# A minibinder against archaeal translation initiation factor 6

The target was translation initiation factor 6 from an unclassified Candidatus Bathyarchaeota, a member of a protein family that binds the large ribosomal subunit.

Target sequence: MTVILADIFGSPNIGVYCFACESWGAVPAGTTSKKRNNFAECLEVDVCEVSVASSNLLGIFLAGNSNGLALPKIIGEYELKTIKKSTSMNIEIMETEKTALGNLILANDHGALVDPTFSNSIIKKLEDLLQVEVVRGQISSFSYVGSLALATNKGVITHPLIRNNEREVIKNVLKVDVEPSTVNGGVPFIRSGLLATSRGAVTGPLTMGKELMVISQIMEL

The site lay across several loops and helices, and the starting design was a minibinder of 66 residues.

Starting sequence: DFDFNLDGDGDAEISEVRLIIFVGSNEGSLTPEQIEAARKALNSPAFAKLDKSLRKDIRKLFERAQ

Modelled complex:
């Protein structure tokens, strides 16, 4: 079993400050080598140390899958260069006023669900970047679907109040089973407390009991 | 619901997440009431418990989202 508990800078909200997809990960500049190596070993991906928009909010700003990484238009030139050196994924700077892409995009290598207010032009660019179908949707009637769920190629964990029709959309688009839960002892914003790949998961240190069981079972860890 | 639940009895970690999600996800569409609620949350004792660099980053996100 490869589920570990970790904080970042004393915060249990590791998914706000860090990012992972099946092929790549990122942690804020200033993260200790020990913590970065633990994340890389657990998730079985290379982990880049980087800032985005001169900030540590990597999980807020980054979205992607194994095929591509979407970056906000406010990314710095040297930050972009750092990311480009760390991965062979396709990289797209999204020409949209929406900068918190991680809050708004839920993706794996099979499909993606996005905030319904993304334009058709941006959706087409995301489909080309991620190499999957991209569908507009909501989770628990909220549009910030990326904050409310975490997806791998093995499963999706979602906000506990997800509606049945929303579950069916995610299952049909992302092609994996969907399970409602919480992280960090009852926090319903799943992405905030969870980093995962098909090979391992890092969750916030307040995550306990049934939350850990769901992570292990639905992500097949 | 735009209630951040960031009063002094609130869990600082949950308040941090609610603020970041709400502010970051609604760039340019925050009402004056929501802006004031976010400003109060940023000046709360619960927010002050966060690491200095994280507080700075969250404030910057809020400034950009207005």
């Amino acid at each position: 079993m490869t589920v570990i508990l970790a904080d970042i800078f004393g915060s249990p909200n590791i998914g706000v400050y860090c990012f992972a997809c099946e092929s790549w990960g990122a942690v804020p500049a200033g993260t200790t080598s020990k913590k970065r190596n633990n994340f890389a070993e657990c998730l079985e991906v290379d982990v880049c140390e980087v800032s985005v928009a001169s900030s540590n909010l990597l999980g807020i700003f980054l979205a992607g899958n194994s095929n591509g990484l979407a970056l906000p238009k406010i990314i710095g030139e040297y930050e972009l260069k750092t990311i480009k050196k760390s991965t062979s994924m396709n990289i797209e700077i999204m020409e949209t006023e929406k900068t918190a892409l991680g809050n708004l995009i839920l993706a794996n290598d099979h499909g993606a669900l996005v905030d319904p207010t993304f334009s058709n032009s941006i959706i087409k660019k995301l489909e080309d970047l991620l190499q999957v179908e991209v569908v507009r949707g909501q989770i628990s009637s909220f549009s910030y679907v990326g904050s409310l769920a975490l997806a791998t190629n093995k499963g999706v964990i979602t906000h506990p109040l997800i509606r049945n029709n929303e579950r069916e959309v995610i299952k049909n688009v992302l092609k994996v089973d969907v399970e409602p839960s919480t992280v960090n002892g009852g926090v319903p914003f799943i992405r905030s407390g969870l980093l995962a790949t098909s090979r391992g998961a890092v969750t916030g240190p307040l995550t306990m009991g049934k939350e850990l069981m769901v992570i292990s079972q639905i992500m097949e860890l | 619901d735009f209630d951040f639940n960031l009063d002094g009895d609130g869990d600082a970690e949950i308040s941090e997440v609610r603020l970041i999600i709400f502010v970051g996800s609604n760039e340019g569409s925050l009402t004056p009431e929501q802006i004031e609620a976010a400003r109060k949350a940023l000046n709360s004792p619960a927010f002050a418990k966060l690491d200095k660099s994280l507080r700075k980053d969250i404030r910057k996100l809020f400034e950009r989202a207005q």

On the target, nonpolar and aromatic side chains such as V16, Y17, L57, I60, F61, Y144 and F189 were interspersed with polar ones such as N13, N56, T99 and N103. The binder faced them mainly with helices 1 and 4. All structures and effects on binding described here came from computational prediction, not from laboratory measurement. Each trial mutated the best design so far, called the parent, and was judged against it.

Trial 1. The E13N variant brought no predicted gain or loss. In helix 1, the binder's glutamate had rested against target P12. Asparagine kept that contact and added a hydrogen bond from its own backbone to target N13. An extra bond need not improve a design, and the mutation was set aside.

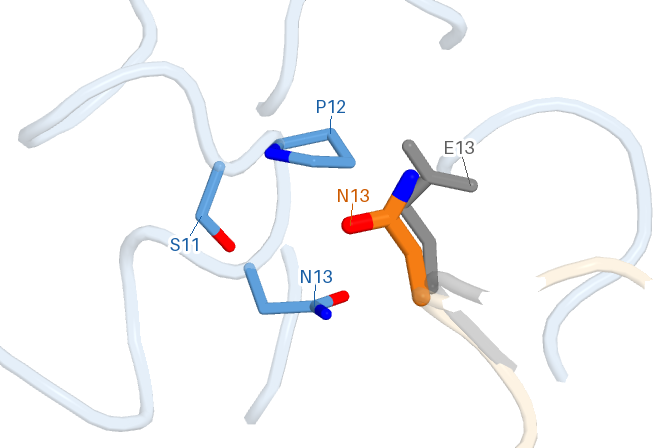
E13N near target S11, P12 and N13, with the old side chain in gray, the new one in orange and target residues in blue. Only one of the repeated predictions is pictured each time, with dashes for its possible hydrogen bonds; the discussion ignores those that don't recur across predictions.

Trial 2. Calculations indicated that D57A disfavored complex formation. This helix 4 aspartate had touched target S55 and L57 and hydrogen-bonded to the backbone of target N56. The alanine variant could not be placed reliably, plausibly because a methyl group cannot supply that bond. The parent kept D57.

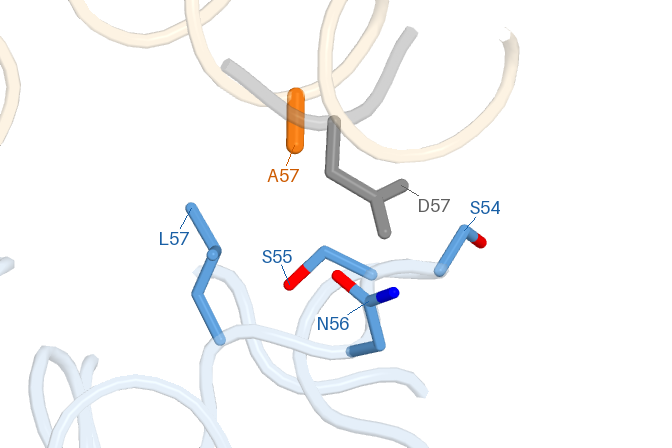
D57A beside target S54, S55, N56 and L57.

Trial 3. D51F was predicted to weaken the complex greatly. The aspartate sat in a binder loop without any consistent target contact, yet phenylalanine left the binding arrangement uncertain. The contacts did not explain the loss, and the mutation was dropped.

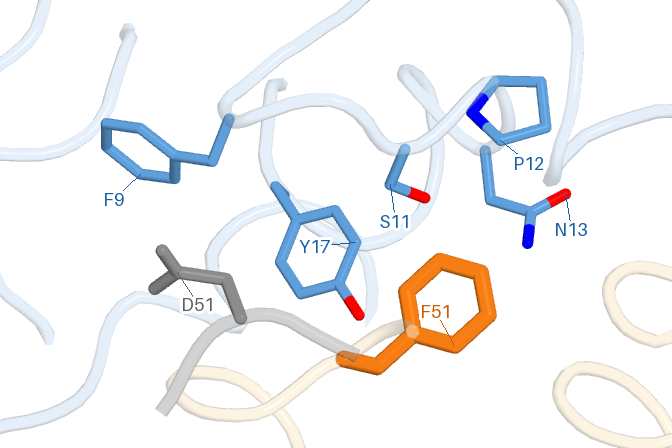
D51F laid onto the parent's pose, with target F9, S11, P12, N13 and Y17.

Trial 4. In a word, the prediction for F2P+R18E was better. In a binder loop, proline met target F142, where phenylalanine had found no regular partner. In helix 1, glutamate lay against target F189 as arginine had, while binder I14 lost its contact with target V187. Proline restricts the backbone and R18E reverses a charge, but neither was tested alone, so neither could take the credit. The double mutant became the parent.

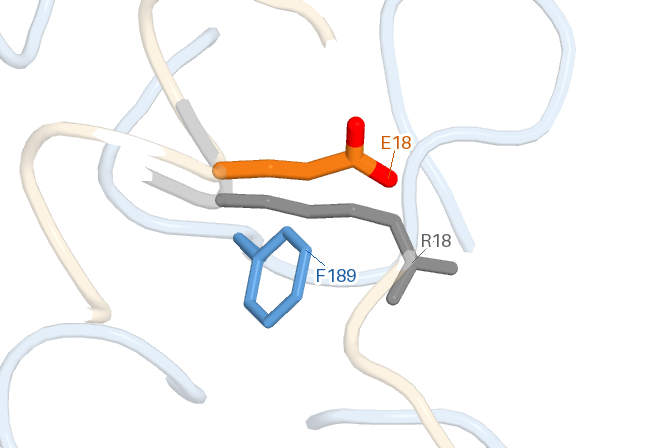
R18E beside target F189.

Trial 5. Versus the parent, S25L was predicted to be a far weaker binder. The helix 1 serine had hydrogen-bonded to target N103 and sat against target Y144. With leucine, no dependable model of the complex emerged. Losing the hydroxyl, adding bulk, or both may have been responsible, and serine stayed.

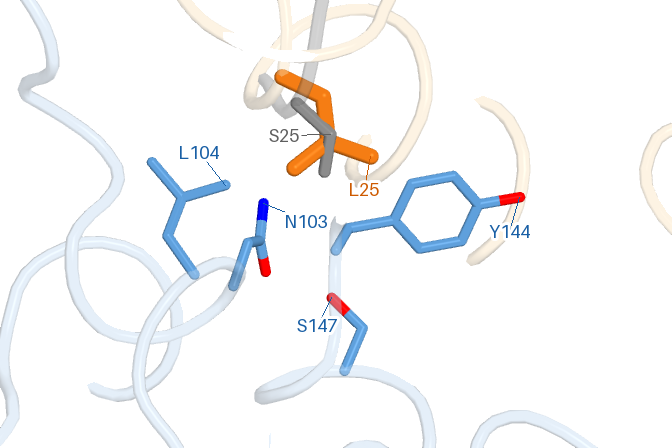
S25L among target N103, L104, Y144 and S147.

Trial 6. The R64D variant was one to drop, with much worse computed binding. Arginine had reached from helix 4 to target I74, whereas the aspartate variant had no clear placement. Arginine's long hydrocarbon stem can lie along a nonpolar side chain, which a short carboxylate probably could not do. The charge reversal may also have mattered.

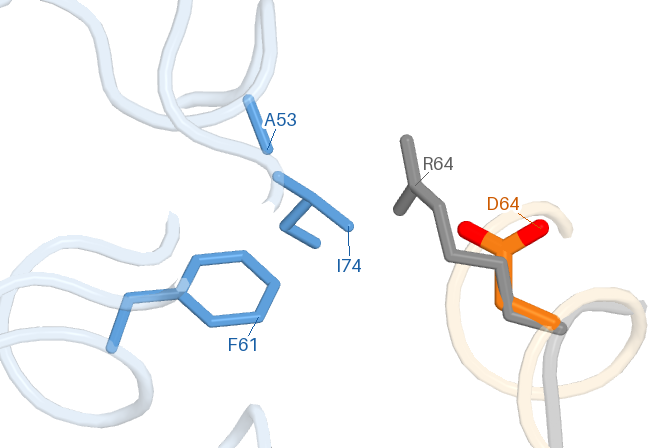
R64D with target A53, F61 and I74.

Trial 7. Calculations indicated that D57Y strongly disfavored complex formation. In this parent, the aspartate lay along target S55, N56 and L57, hydrogen-bonding to both the backbone and side chain of that asparagine. Tyrosine gave no trustworthy arrangement and was rejected. Its large ring presumably could not reproduce the geometry of a compact carboxylate against this loop.

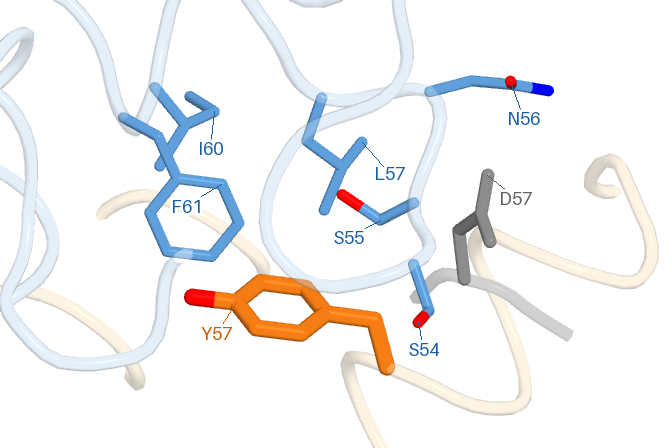
D57Y with target S54, S55, N56, L57, I60 and F61.

Trial 8. D1N was predicted to leave the strength of the complex essentially unchanged. At the binder's amino terminus, aspartate had only grazed target F142, and asparagine settled against it more fully. The added contact brought no evident benefit, so the parent stood.

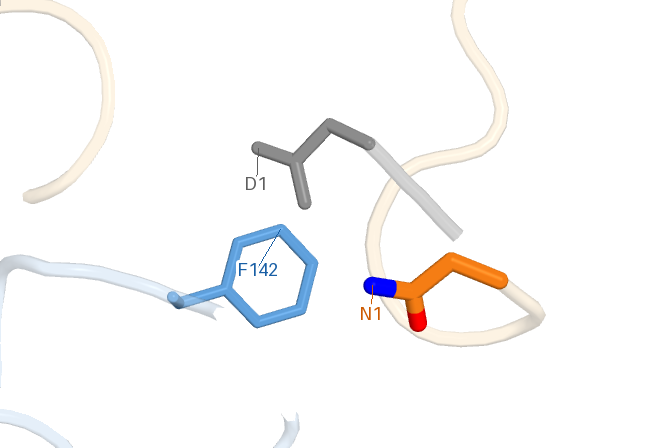
D1N beside target F142, with the old binder laid onto the new pose.

Trial 9. Summed up in a word, L54Y was computed to be worse. The helix 4 leucine had nestled against target F9 and Y17. Tyrosine kept both partners and reached target N56, while binder K60 gained a hydrogen bond to the backbone of target A53. These gains did not account for the decline, and leucine was retained.

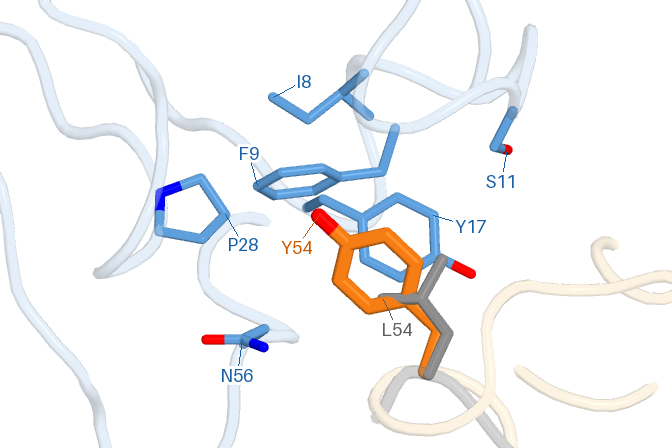
L54Y with target I8, F9, S11, Y17, P28 and N56.

Trial 10. Compared with the parent, E18D was modelled as much the weaker binder. Glutamate had leaned on target F189, and the aspartate variant could not be positioned with confidence. Since the charge was unchanged, shorter reach or aspartate's poorer fit in a helix was a likelier cause. Arginine and glutamate, the earlier occupants, are both longer and more favorable to helices. E18 stayed.

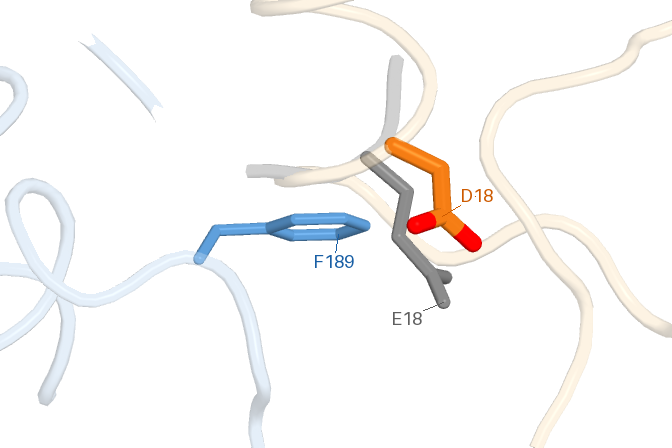
E18D beside target F189.

Trial 11. The D57E variant was a discard, predicted to bind far worse. Glutamate preserved the charge, but the aspartate's hydrogen bonds to target N56 gave way to an uncertain complex. Together with the alanine and tyrosine results, this suggested that the target loop needed a carboxylate at a particular distance from helix 4.

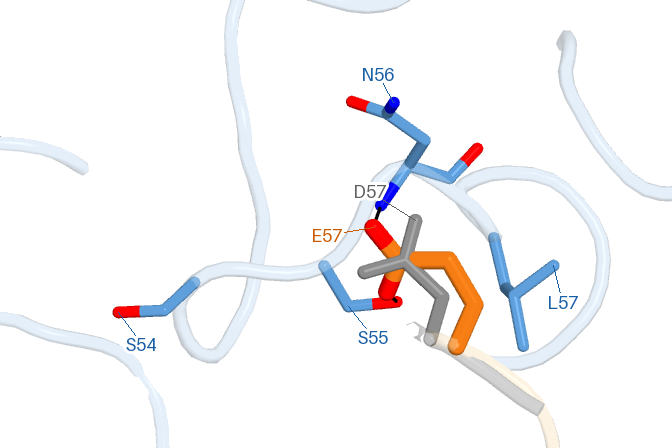
D57E beside target S54, S55, N56 and L57.

Trial 12. Calculations indicated that I21V favored complex formation. In helix 1, valine kept isoleucine's contacts with target Y144, S147 and F189, and binder K60 gained a hydrogen bond to the backbone of target A53. The smaller side chain may have let the binder seat more comfortably. That bond had also appeared with L54Y, however, so it was no guarantee of improvement. I21V was carried forward.

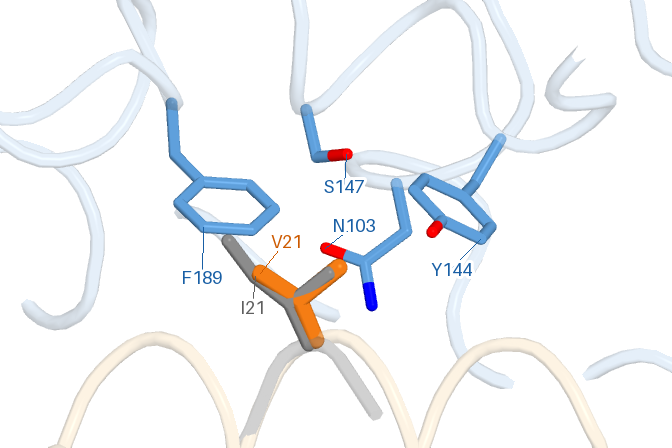
I21V among target N103, Y144, S147 and F189.

Trial 13. E16D was predicted to weaken the complex severely. From helix 1, glutamate had hydrogen-bonded to target S11, N13 and Y17, and of these aspartate held only N13. Binder D51 and L54 also lost contact with target F9, and binder D57 lost its bond to the side chain of target N56. The shorter acid apparently could not span the polar cluster, with effects reaching helix 4. E16 remained.

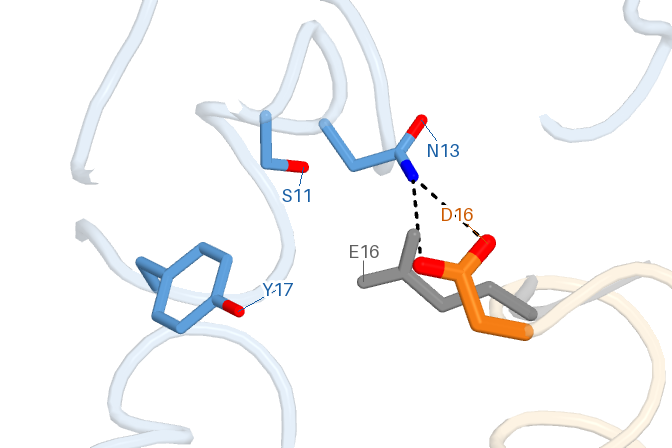
E16D with target S11, N13 and Y17.

Trial 14. In brief, the computed verdict on P2L+E16D was far worse. Proline had no persistent contact in this parent, while leucine reached target F142, Y144 and F189. Aspartate again bonded only to target N13. The binder shifted, its E27 no longer rested against target T99, and its D51 and L54 left target F9. The new nonpolar contacts did not rescue a design carrying E16D, although P2L alone went untested. Neither mutation was kept.

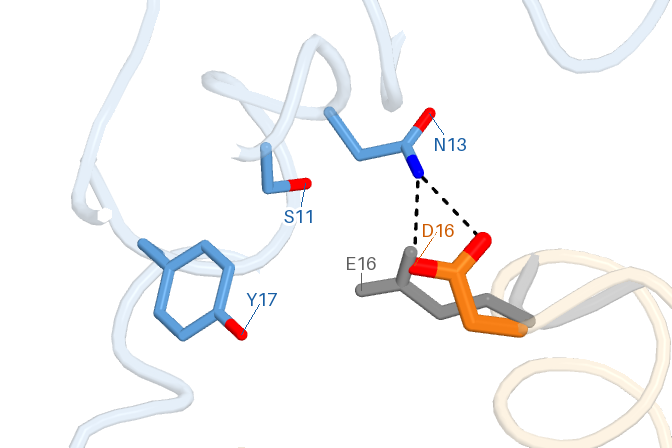
E16D in the double mutant, with target S11, N13 and Y17.

Trial 15. Versus the parent, V21T was predicted to be about an equally good binder. Threonine kept the contacts with target Y144 and F189 but lost the one with target S147. It resembles valine in size and branching, so shape may have counted for more here than a purely nonpolar surface. The parent kept valine.

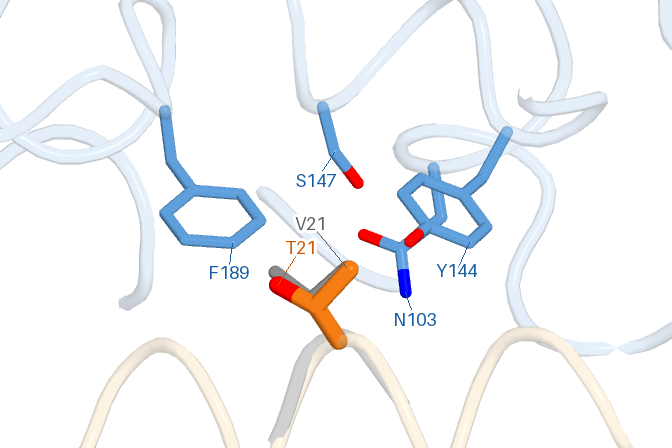
V21T among target N103, Y144, S147 and F189.

Trial 16. The K60R variant showed neither gain nor loss in modelled binding. From helix 4, lysine and arginine each hydrogen-bonded to the backbone of target A53 and S54. Both are long, positively charged donors suited to backbone carbonyls, which probably made them interchangeable. Lysine stayed.

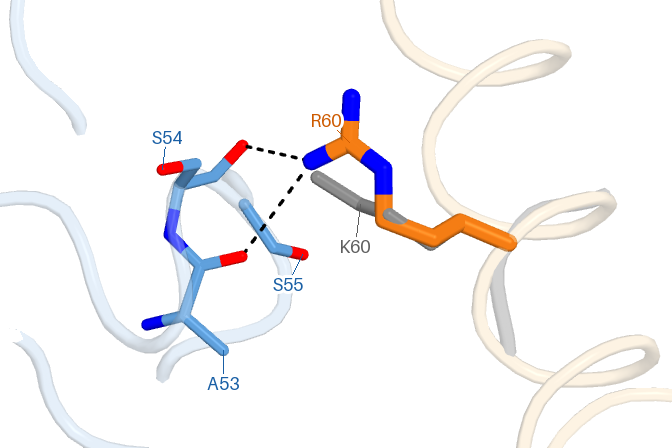
K60R beside target A53, S54 and S55.

Trial 17. Calculations indicated that I20V strongly favored complex formation. Valine preserved this helix 1 position's contacts with target V16 and I60, and its backbone gained a hydrogen bond to target N103. Trimming the side chain may have let the helix approach more closely while still covering the nonpolar patch. The mutation was kept.

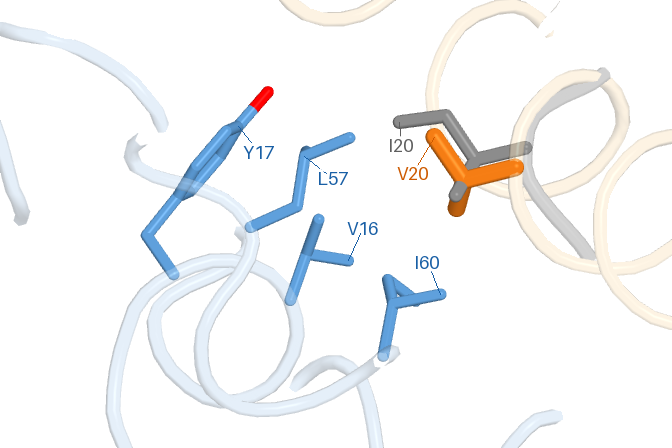
I20V with target V16, Y17, L57 and I60.

The best design overall carried F2P+R18E+I20V+I21V. It was predicted to bind far better than the starting design, and its interface was modelled with confidence.

Final sequence: DPDFNLDGDGDAEISEVELVVFVGSNEGSLTPEQIEAARKALNSPAFAKLDKSLRKDIRKLFERAQ

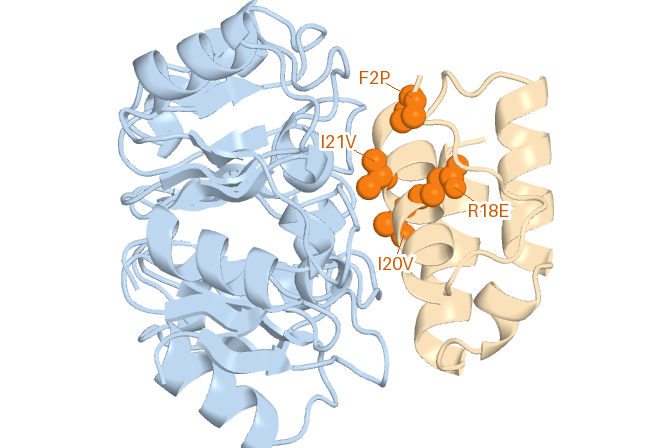
The final complex, with the target in pale blue, the binder in pale orange and side chains that differ from the start as orange spheres.

The predictions favored a binder whose helix 1 presented compact, branched side chains. Valine at position 20 suited target V16 and I60, and valine at 21 suited target Y144 and F189, with threonine there about as good. On either side, the models preferred glutamate at 16, long enough to bond to target S11, N13 and Y17, and a small serine at 25 facing target N103. Proline at 2 and glutamate at 18 were supported as an improvement only as a pair.

On helix 4, the predictions favored leucine at 54 against target F9 and Y17, aspartate at 57 against target N56, and arginine at 64 against target I74. Position 60 accepted lysine or arginine. Binder F4, V17, E27 and L61 also contacted the target in the final model, but their preferences were never tested.

The changes to avoid, by these predictions, were shortening binder positions 16, 18 or 64 to aspartate, adding bulk at 25, placing aromatic rings at 51 or 54, and replacing D57, even with glutamate. Keeping a charge or adding contacts was not enough: the modelled site appeared to reward side chains of closely matched length and shape.